# A minibinder against a plasmid maintenance killer protein

The target is a plasmid maintenance system killer protein from Bacilli.

Target sequence: MKIYSTTKLLKILRSKELMNKRFGSKRGTLIQRRITEFKAADTLEDIKHLPPQRLHKLTGNRANEFAVNVNENYRIVFYALDVNDEITVNKHKAVSVYIKEVVDYHEA

The site combines helical residues near the target's N-terminus, a set of strands bearing tyrosines, and neighbouring loops, with lysines and arginines scattered throughout.

Starting binder: MNIDDVDPSDVDWDDEAKVREVAAAFNAKMREKGYTKIEPFTPDRLREAALAIQAGALTDAEFKERYGIPIIPFLFLFGGNEPLNN

In silico complex, binder last:
Amino acid sequence: MKIYSTTKLLKILRSKELMNKRFGSKRGTLIQRRITEFKAADTLEDIKHLPPQRLHKLTGNRANEFAVNVNENYRIVFYALDVNDEITVNKHKAVSVYIKEVVDYHEA
Amino acid sequence: MNIDDVDPSDVDWDDEAKVREVAAAFNAKMREKGYTKIEPFTPDRLREAALAIQAGALTDAEFKERYGIPIIPFLFLFGGNEPLNN
């Protein structure tokens, strides 16, 4: 899948050094593993609901958003996009992602 | 300031001087991309829109109705319309 985000976050994601500085060595490595899995997938259907990814659609106000786990405390939150770069909740139509944020899961 | 150096998830939206700088750069980018029929974002409206996206508070249709632009085109004004893996 194609991976979109802000220019700034994409620059960070391209650099092991910036990833380590931003997220720490351990989390940076796990984030890159999730990124590699996104790159290898043809659609979001290829990303697993089971550990370690635990792909899930968010609920409530965030019902148009998906997340994958980085670890027990961190996740990547994103929009899934169809061929027209439009937001979809249908995993088999999702051919790209827009990464919104990499966040601490324990926020209230 | 260059909007391409801004990640809205990293902005301190309580720093009024910073938010004014981000809003000015965002509006310049919006005009550059030809969004001339959309009212320029005040610092307060840009803060509201960015925080609404972070919170997932609005559907794409609601966001477009309130701000005059859909979510993904709005986010692409922070750059990143060239993918990571291209």

All structures and effects on binding described here come from computational prediction, not laboratory experiments. Each variant is built on and compared with the reference, the best design so far.

## The binder's N-terminal loop and helix 4

The first variant combines D7E and S9E in the N-terminal loop, where D7 rests against target K8 and S9 grazes target K100. Predicted binding is on par with the reference, which stays. E7 keeps the K8 contact, while E9 meets target E101, where like charges may offset any benefit from the added contact.

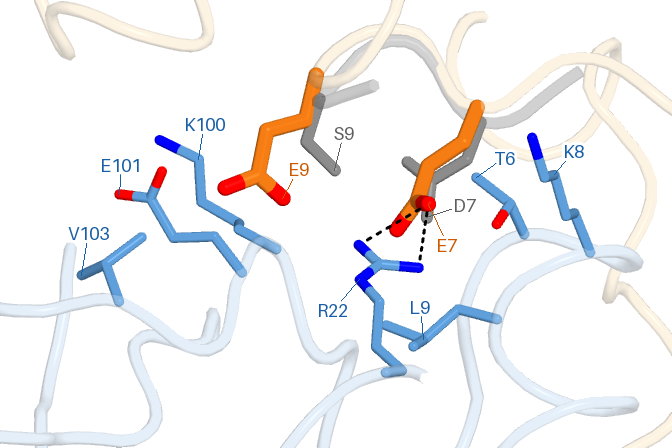
D7E and S9E near target K8, K100 and E101, with old side chains gray, new ones orange and target residues blue. These views use one predicted model apiece and draw its polar contacts as dashes; only those that persist from model to model count as bonds in the text.

Next come D4E and I72L. Loop residue D4 touches target T7, and I72 in helix 4 lies against target Y79, L81, I87 and Y98. The variant ties on predicted affinity and is not kept. E4 makes a backbone hydrogen bond to T7, and L72 retains all four partners, suggesting that this hydrophobic patch accepts either isomer.

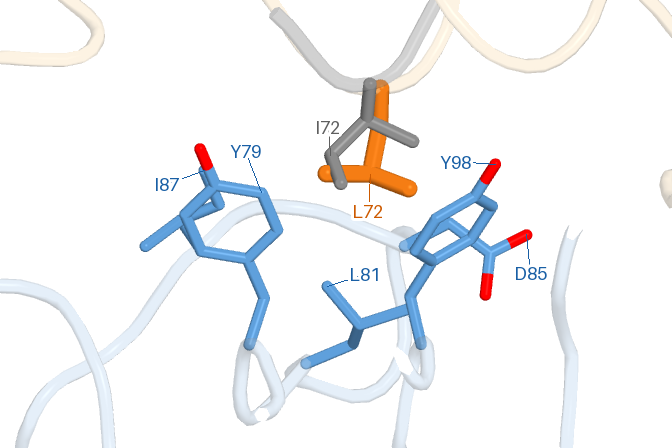
I72L among target Y79, L81, I87 and Y98.

## The C-terminal loop and the helices before it

N81R and P83G both alter the C-terminal loop. N81 only brushes target Y4, whereas P83 sits against target K2 and Y4 and hydrogen-bonds to target R14 through its backbone. Following these substitutions, the binder is predicted to bind more strongly, and it becomes the reference. R81 forms a salt bridge with target D85. G83 keeps the R14 bond but gives up proline's packing, and binder I72 loses touch with target Y98. The new charge pair, a more flexible backbone or both could explain the gain.

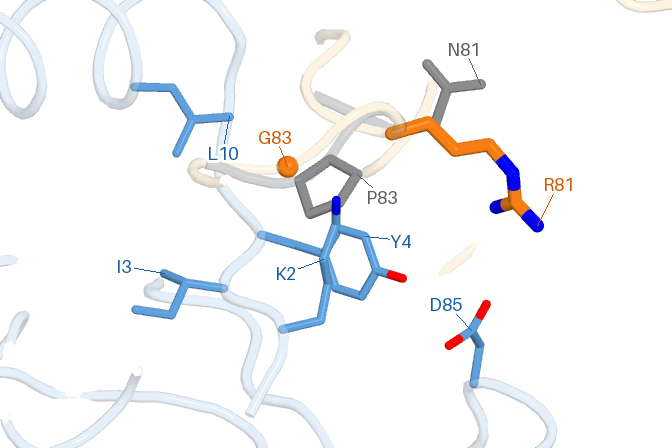
P83G and N81R beside target K2, Y4 and D85.

I72K and F78Y fall in helix 4. I72 now contacts target Y79, L81 and I87, while F78 leans on target T6 and shares a backbone hydrogen bond with target T7. Introducing the pair sharply decreases predicted affinity. No reliable pose emerges, so the new contacts are unknown, but placing a charge in a hydrophobic patch is a plausible cause.

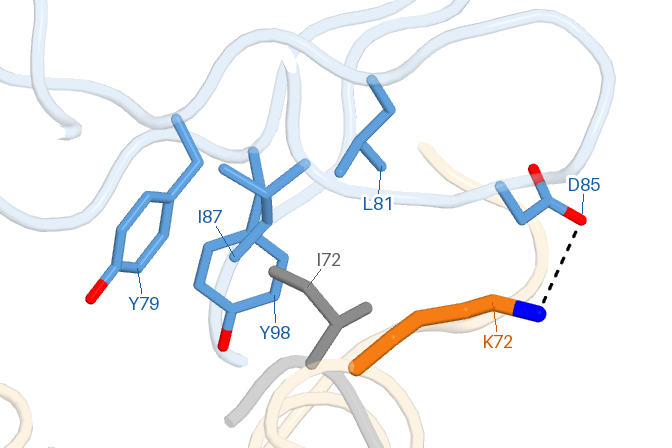
I72K with target Y79, L81, I87 and Y98.

Another variant pairs I53T with N86T. I53, in helix 2, has a backbone hydrogen bond to target K100, and the terminal N86 skims target K2 and R14. With these substitutions, the complex is expected to be less stable. T53 preserves the bond, T86 has no lasting contact, and binder L75 loses its backbone bond to target Y98. The local contacts offer no clear explanation.

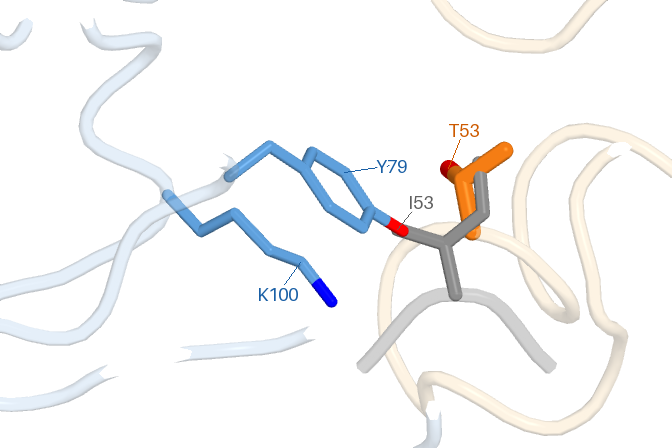
I53T near target Y79 and K100.

F76R replaces a helix 4 ring lying against target Y4 and Y98, and G83V replaces the glycine bonded to target R14. Predicted binding is far worse than that of the reference. R76 trades both tyrosines for a salt bridge with target D85, and V83 touches target K2 and Y4 but loses the R14 bond. The binder's N-terminal loop also sheds contacts. Lost aromatic packing and a more constrained loop may both contribute.

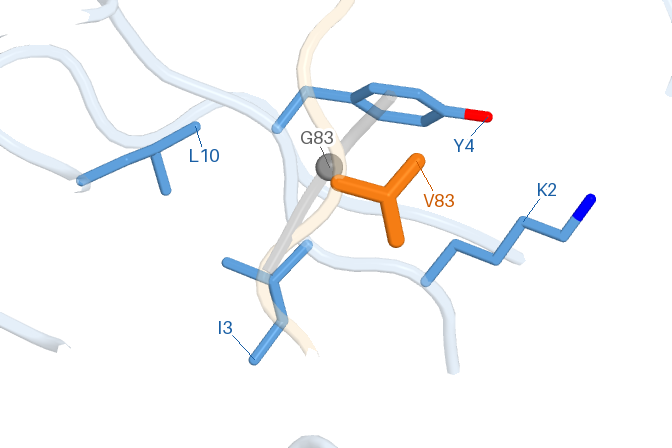
G83V beside target K2, I3, Y4 and L10.

I72R revisits the residue facing target Y79, L81 and I87, together with E82Q, at a loop position whose backbone bonds to target K2. This variant loses heavily on predicted affinity and cannot be placed on the target with confidence. The parallel with lysine suggests that position 72 does not tolerate positive charge, although neither substitution is tested alone.

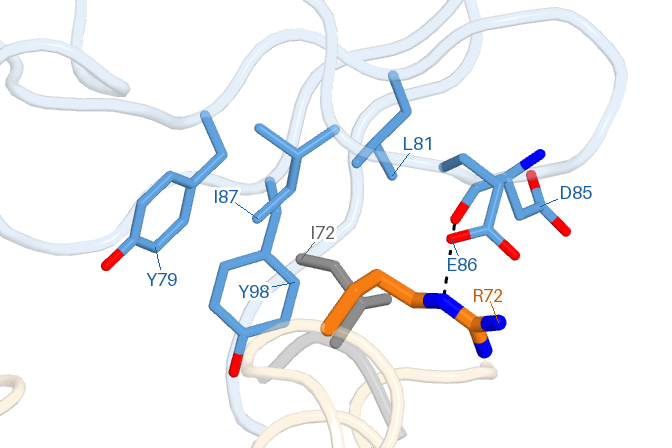
I72R with target Y79, L81, D85, I87 and Y98.

V6L alters a loop residue in faint contact with target T6 and K8, while F76Y adds a hydroxyl to the ring against target Y4 and Y98. The binder is predicted to bind much more weakly. L6 finds no steady partner, Y76 retains only Y98, and binder D10 loses its salt bridge to target R22. Both replacements of F76 give up Y4, so an unadorned nonpolar ring may fit best.

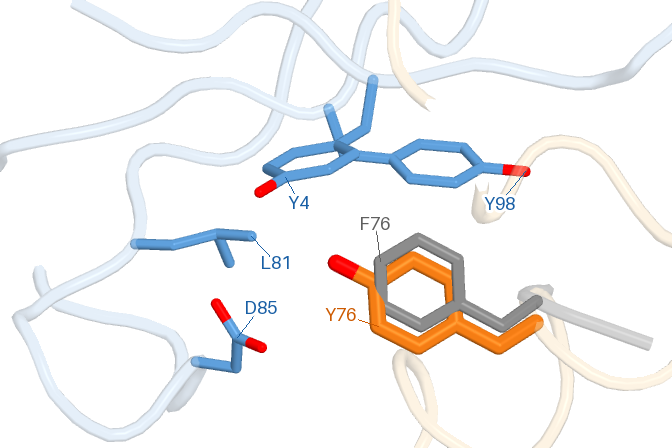
F76Y among target Y4, L81, D85 and Y98.

L75M and G80A follow. L75, in helix 4, contacts target Y79 and Y98, with a backbone bond to the latter, and loop residue G80 bonds through its backbone to target T7. Together they greatly reduce computed affinity. M75 keeps only the packing on Y98. A80 holds its bond, but binder F78 leaves target T6. Methionine may fit the tyrosines less well, or the added methyl may disturb the turn out of the helix.

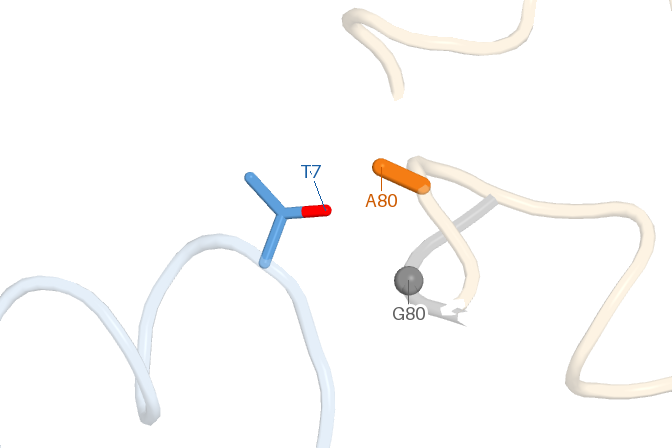
G80A near target T7, with the old binder superposed on the new pose.

## Position 84 and the target's N-terminal segment

I53T, at the backbone contact with target K100, returns alongside L84A. Loop residue L84 nestles against target I3, L10, L13 and K39 and shares a backbone hydrogen bond with I3. The modelled complex is far less stable. T53 keeps its bond, but A84 merely grazes target K2 and R14, and binder F78 loses its hold on target T6 and T7. Since I53T previously accompanied a smaller decline, removing the leucine probably accounts for much of this one.

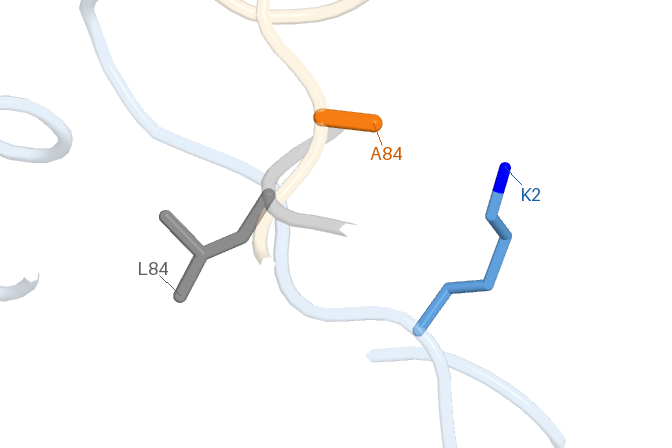
L84A near target K2, with the old binder overlaid on the new pose.

L84E puts an acid in the same place against target I3, L10, L13 and K39. Its partner, G79Q, changes a loop residue that lightly touches target S5, T6 and T7. Predicted binding falls far below that of the reference. Q79 gains a hydrogen bond to the S5 backbone and packs against T6, but E84 loses the leucine's contacts. Despite nearby basic residues, this spot appears to need a hydrophobic side chain.

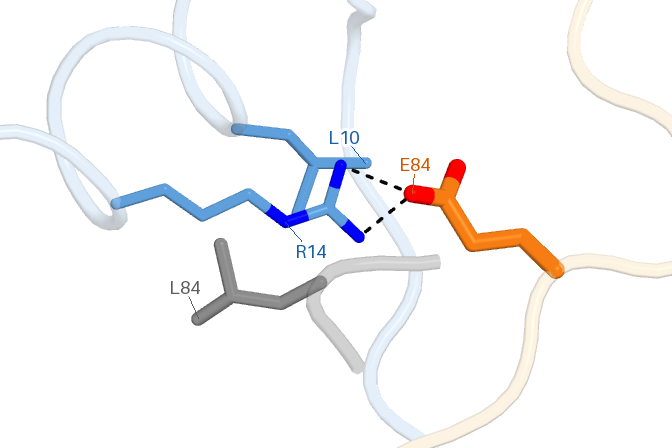
L84E near target L10 and R14, with the old binder superposed on the new pose.

F78Y and L84A are then combined, changing the ring at target T6 and T7 and the leucine at target I3, L10, L13 and K39. The variant loses by a wide margin on predicted affinity. Y78 preserves the phenylalanine's contacts, whereas A84 makes no persistent contact and binder G83 loses target R14. This again points to L84 as an anchor for the loop.

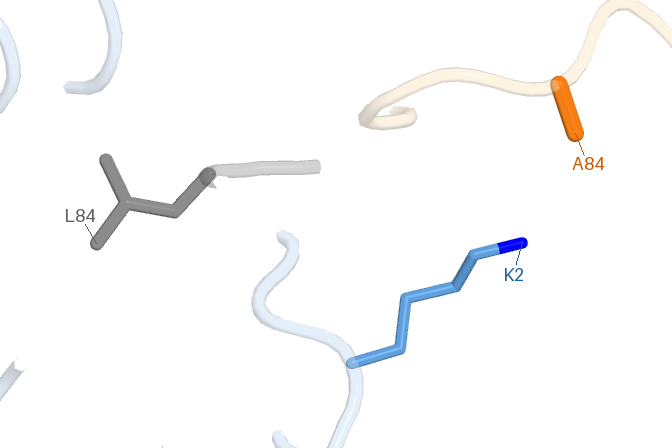
L84A beside target K2, with the old binder laid over the new pose.

## Around helices 2 and 3, and the C-terminal loop again

G56Y and A57F enlarge two loop residues after helix 2. G56 lies loosely by target N61, R62, E65 and K100, and A57 by N61. The binder is expected to bind far more weakly. Y56 packs against N61, R62 and E65 and hydrogen-bonds to R62 and target E101, while F57 finds no stable partner. Binder D4, P8 and D10 lose contacts, suggesting that the added bulk shifts the binder at a cost elsewhere.

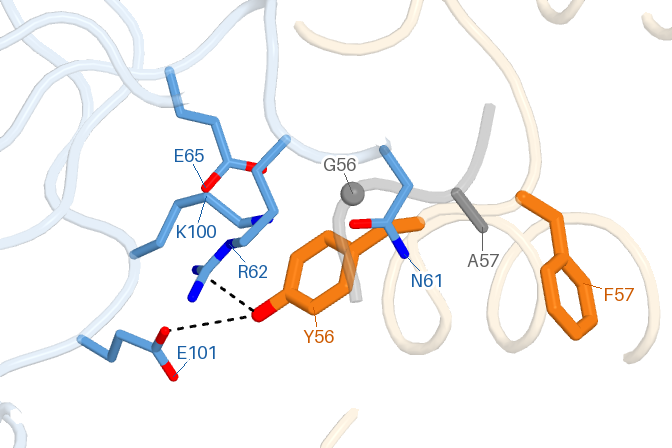
G56Y and A57F near target N61, R62, E65, K100 and E101.

Q54L changes a helix 2 residue with only glancing contact to target R62, K100 and E101, and D60R reverses the charge of a helix 3 residue resting on target I87. Introducing both increases predicted affinity, making this variant the reference. L54 gains a backbone hydrogen bond to K100, and binder I53 now packs against that lysine. R60 keeps the I87 contact and adds a hydrogen bond to its backbone. Closer seating of helix 2 and arginine's longer reach may each help.

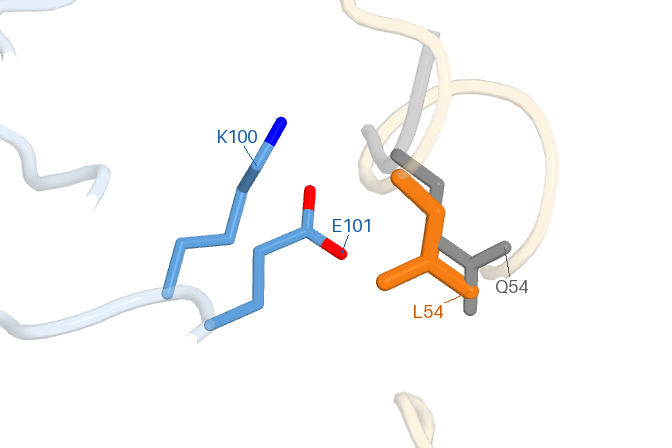
Q54L beside target K100 and E101.

G56S and G83V replace two glycines, one loosely facing target N61, R62, E65 and K100, the other bonded to target R14. The complex is predicted to be much less stable. S56 hydrogen-bonds to E65 and K100, but binder I53 and L54 lose packing and a bond, respectively, at K100. V83 leaves R14 and takes up contacts with target I3 and L10, normally partners of binder L84, which suggests that the loop has slipped.

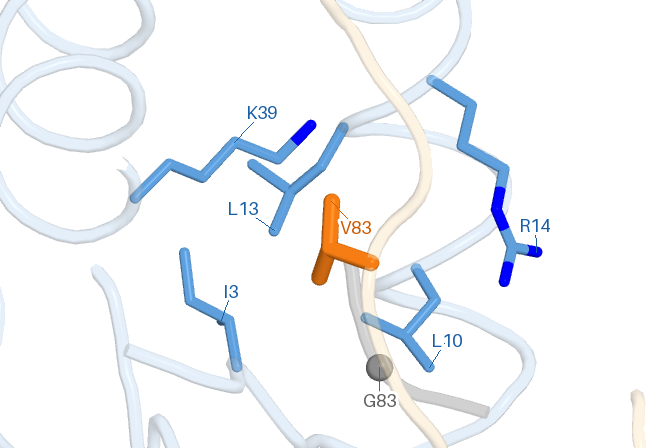
G83V among target I3, L10, L13, R14 and K39, with the old binder overlaid on the new pose.

G83H changes the glycine bonded to target R14, while N86Q lengthens a residue that now grazes target K39. Predicted binding is far worse than that of the reference. H83 keeps the R14 bond and adds contact with target K2 and Y4, and Q86 remains peripheral, but binder E82 loses its bond to K2. As with valine, a side chain at 83 may distort the loop even while adding contacts.

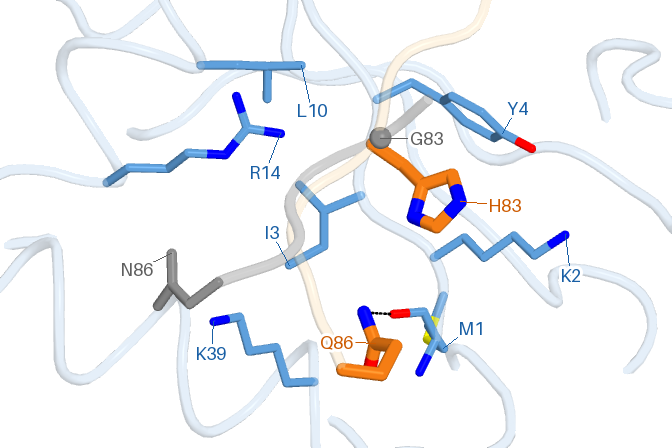
G83H and N86Q near target K2, Y4, R14 and K39.

## What the target wants

The best design carries Q54L, D60R, N81R and P83G. It is predicted to bind far better than the starting binder, with a confidently modelled interface.

Final binder: MNIDDVDPSDVDWDDEAKVREVAAAFNAKMREKGYTKIEPFTPDRLREAALAILAGALTRAEFKERYGIPIIPFLFLFGGREGLNN

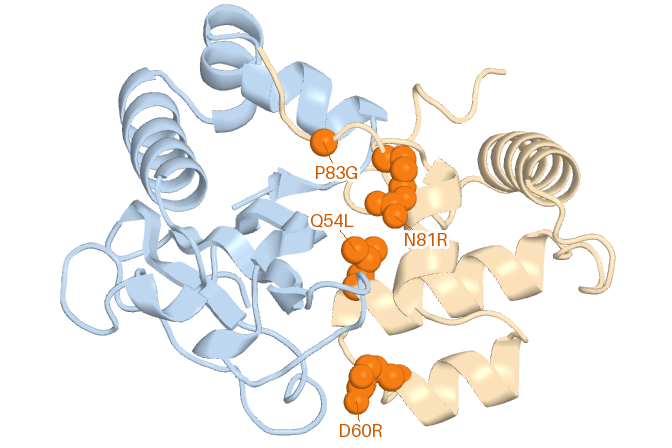
The final complex, with the target pale blue, the binder pale orange and side chains that differ from the start as orange spheres.

The predictions favor two hydrophobic anchors. One is binder helix 4, with I71, isoleucine or leucine at 72, L75 and F76 covering target Y4, Y79, L81, I87 and Y98. The other is binder L84, against target I3 and L10 and backbone-bonded to I3. Between them, binder F78 and G80 hold target T7 through backbone bonds, and glycine is the favored residue at 83.

At the edges, the predictions favor binder R81 facing target D85, R60 reaching the backbone of target I87, and I53 and L54 seated at target K100. Binder D10 pairs with target K8 and R22, and binder E82 with target R14.

Because substitutions come in pairs, individual effects remain inferences. The predictions argue against positive charge at binder position 72, polar groups at 76, a small or acidic residue at 84, and replacing the glycines at 56 and 83. Extra local contacts are a poor guide when they come at the expense of the rest of the interface.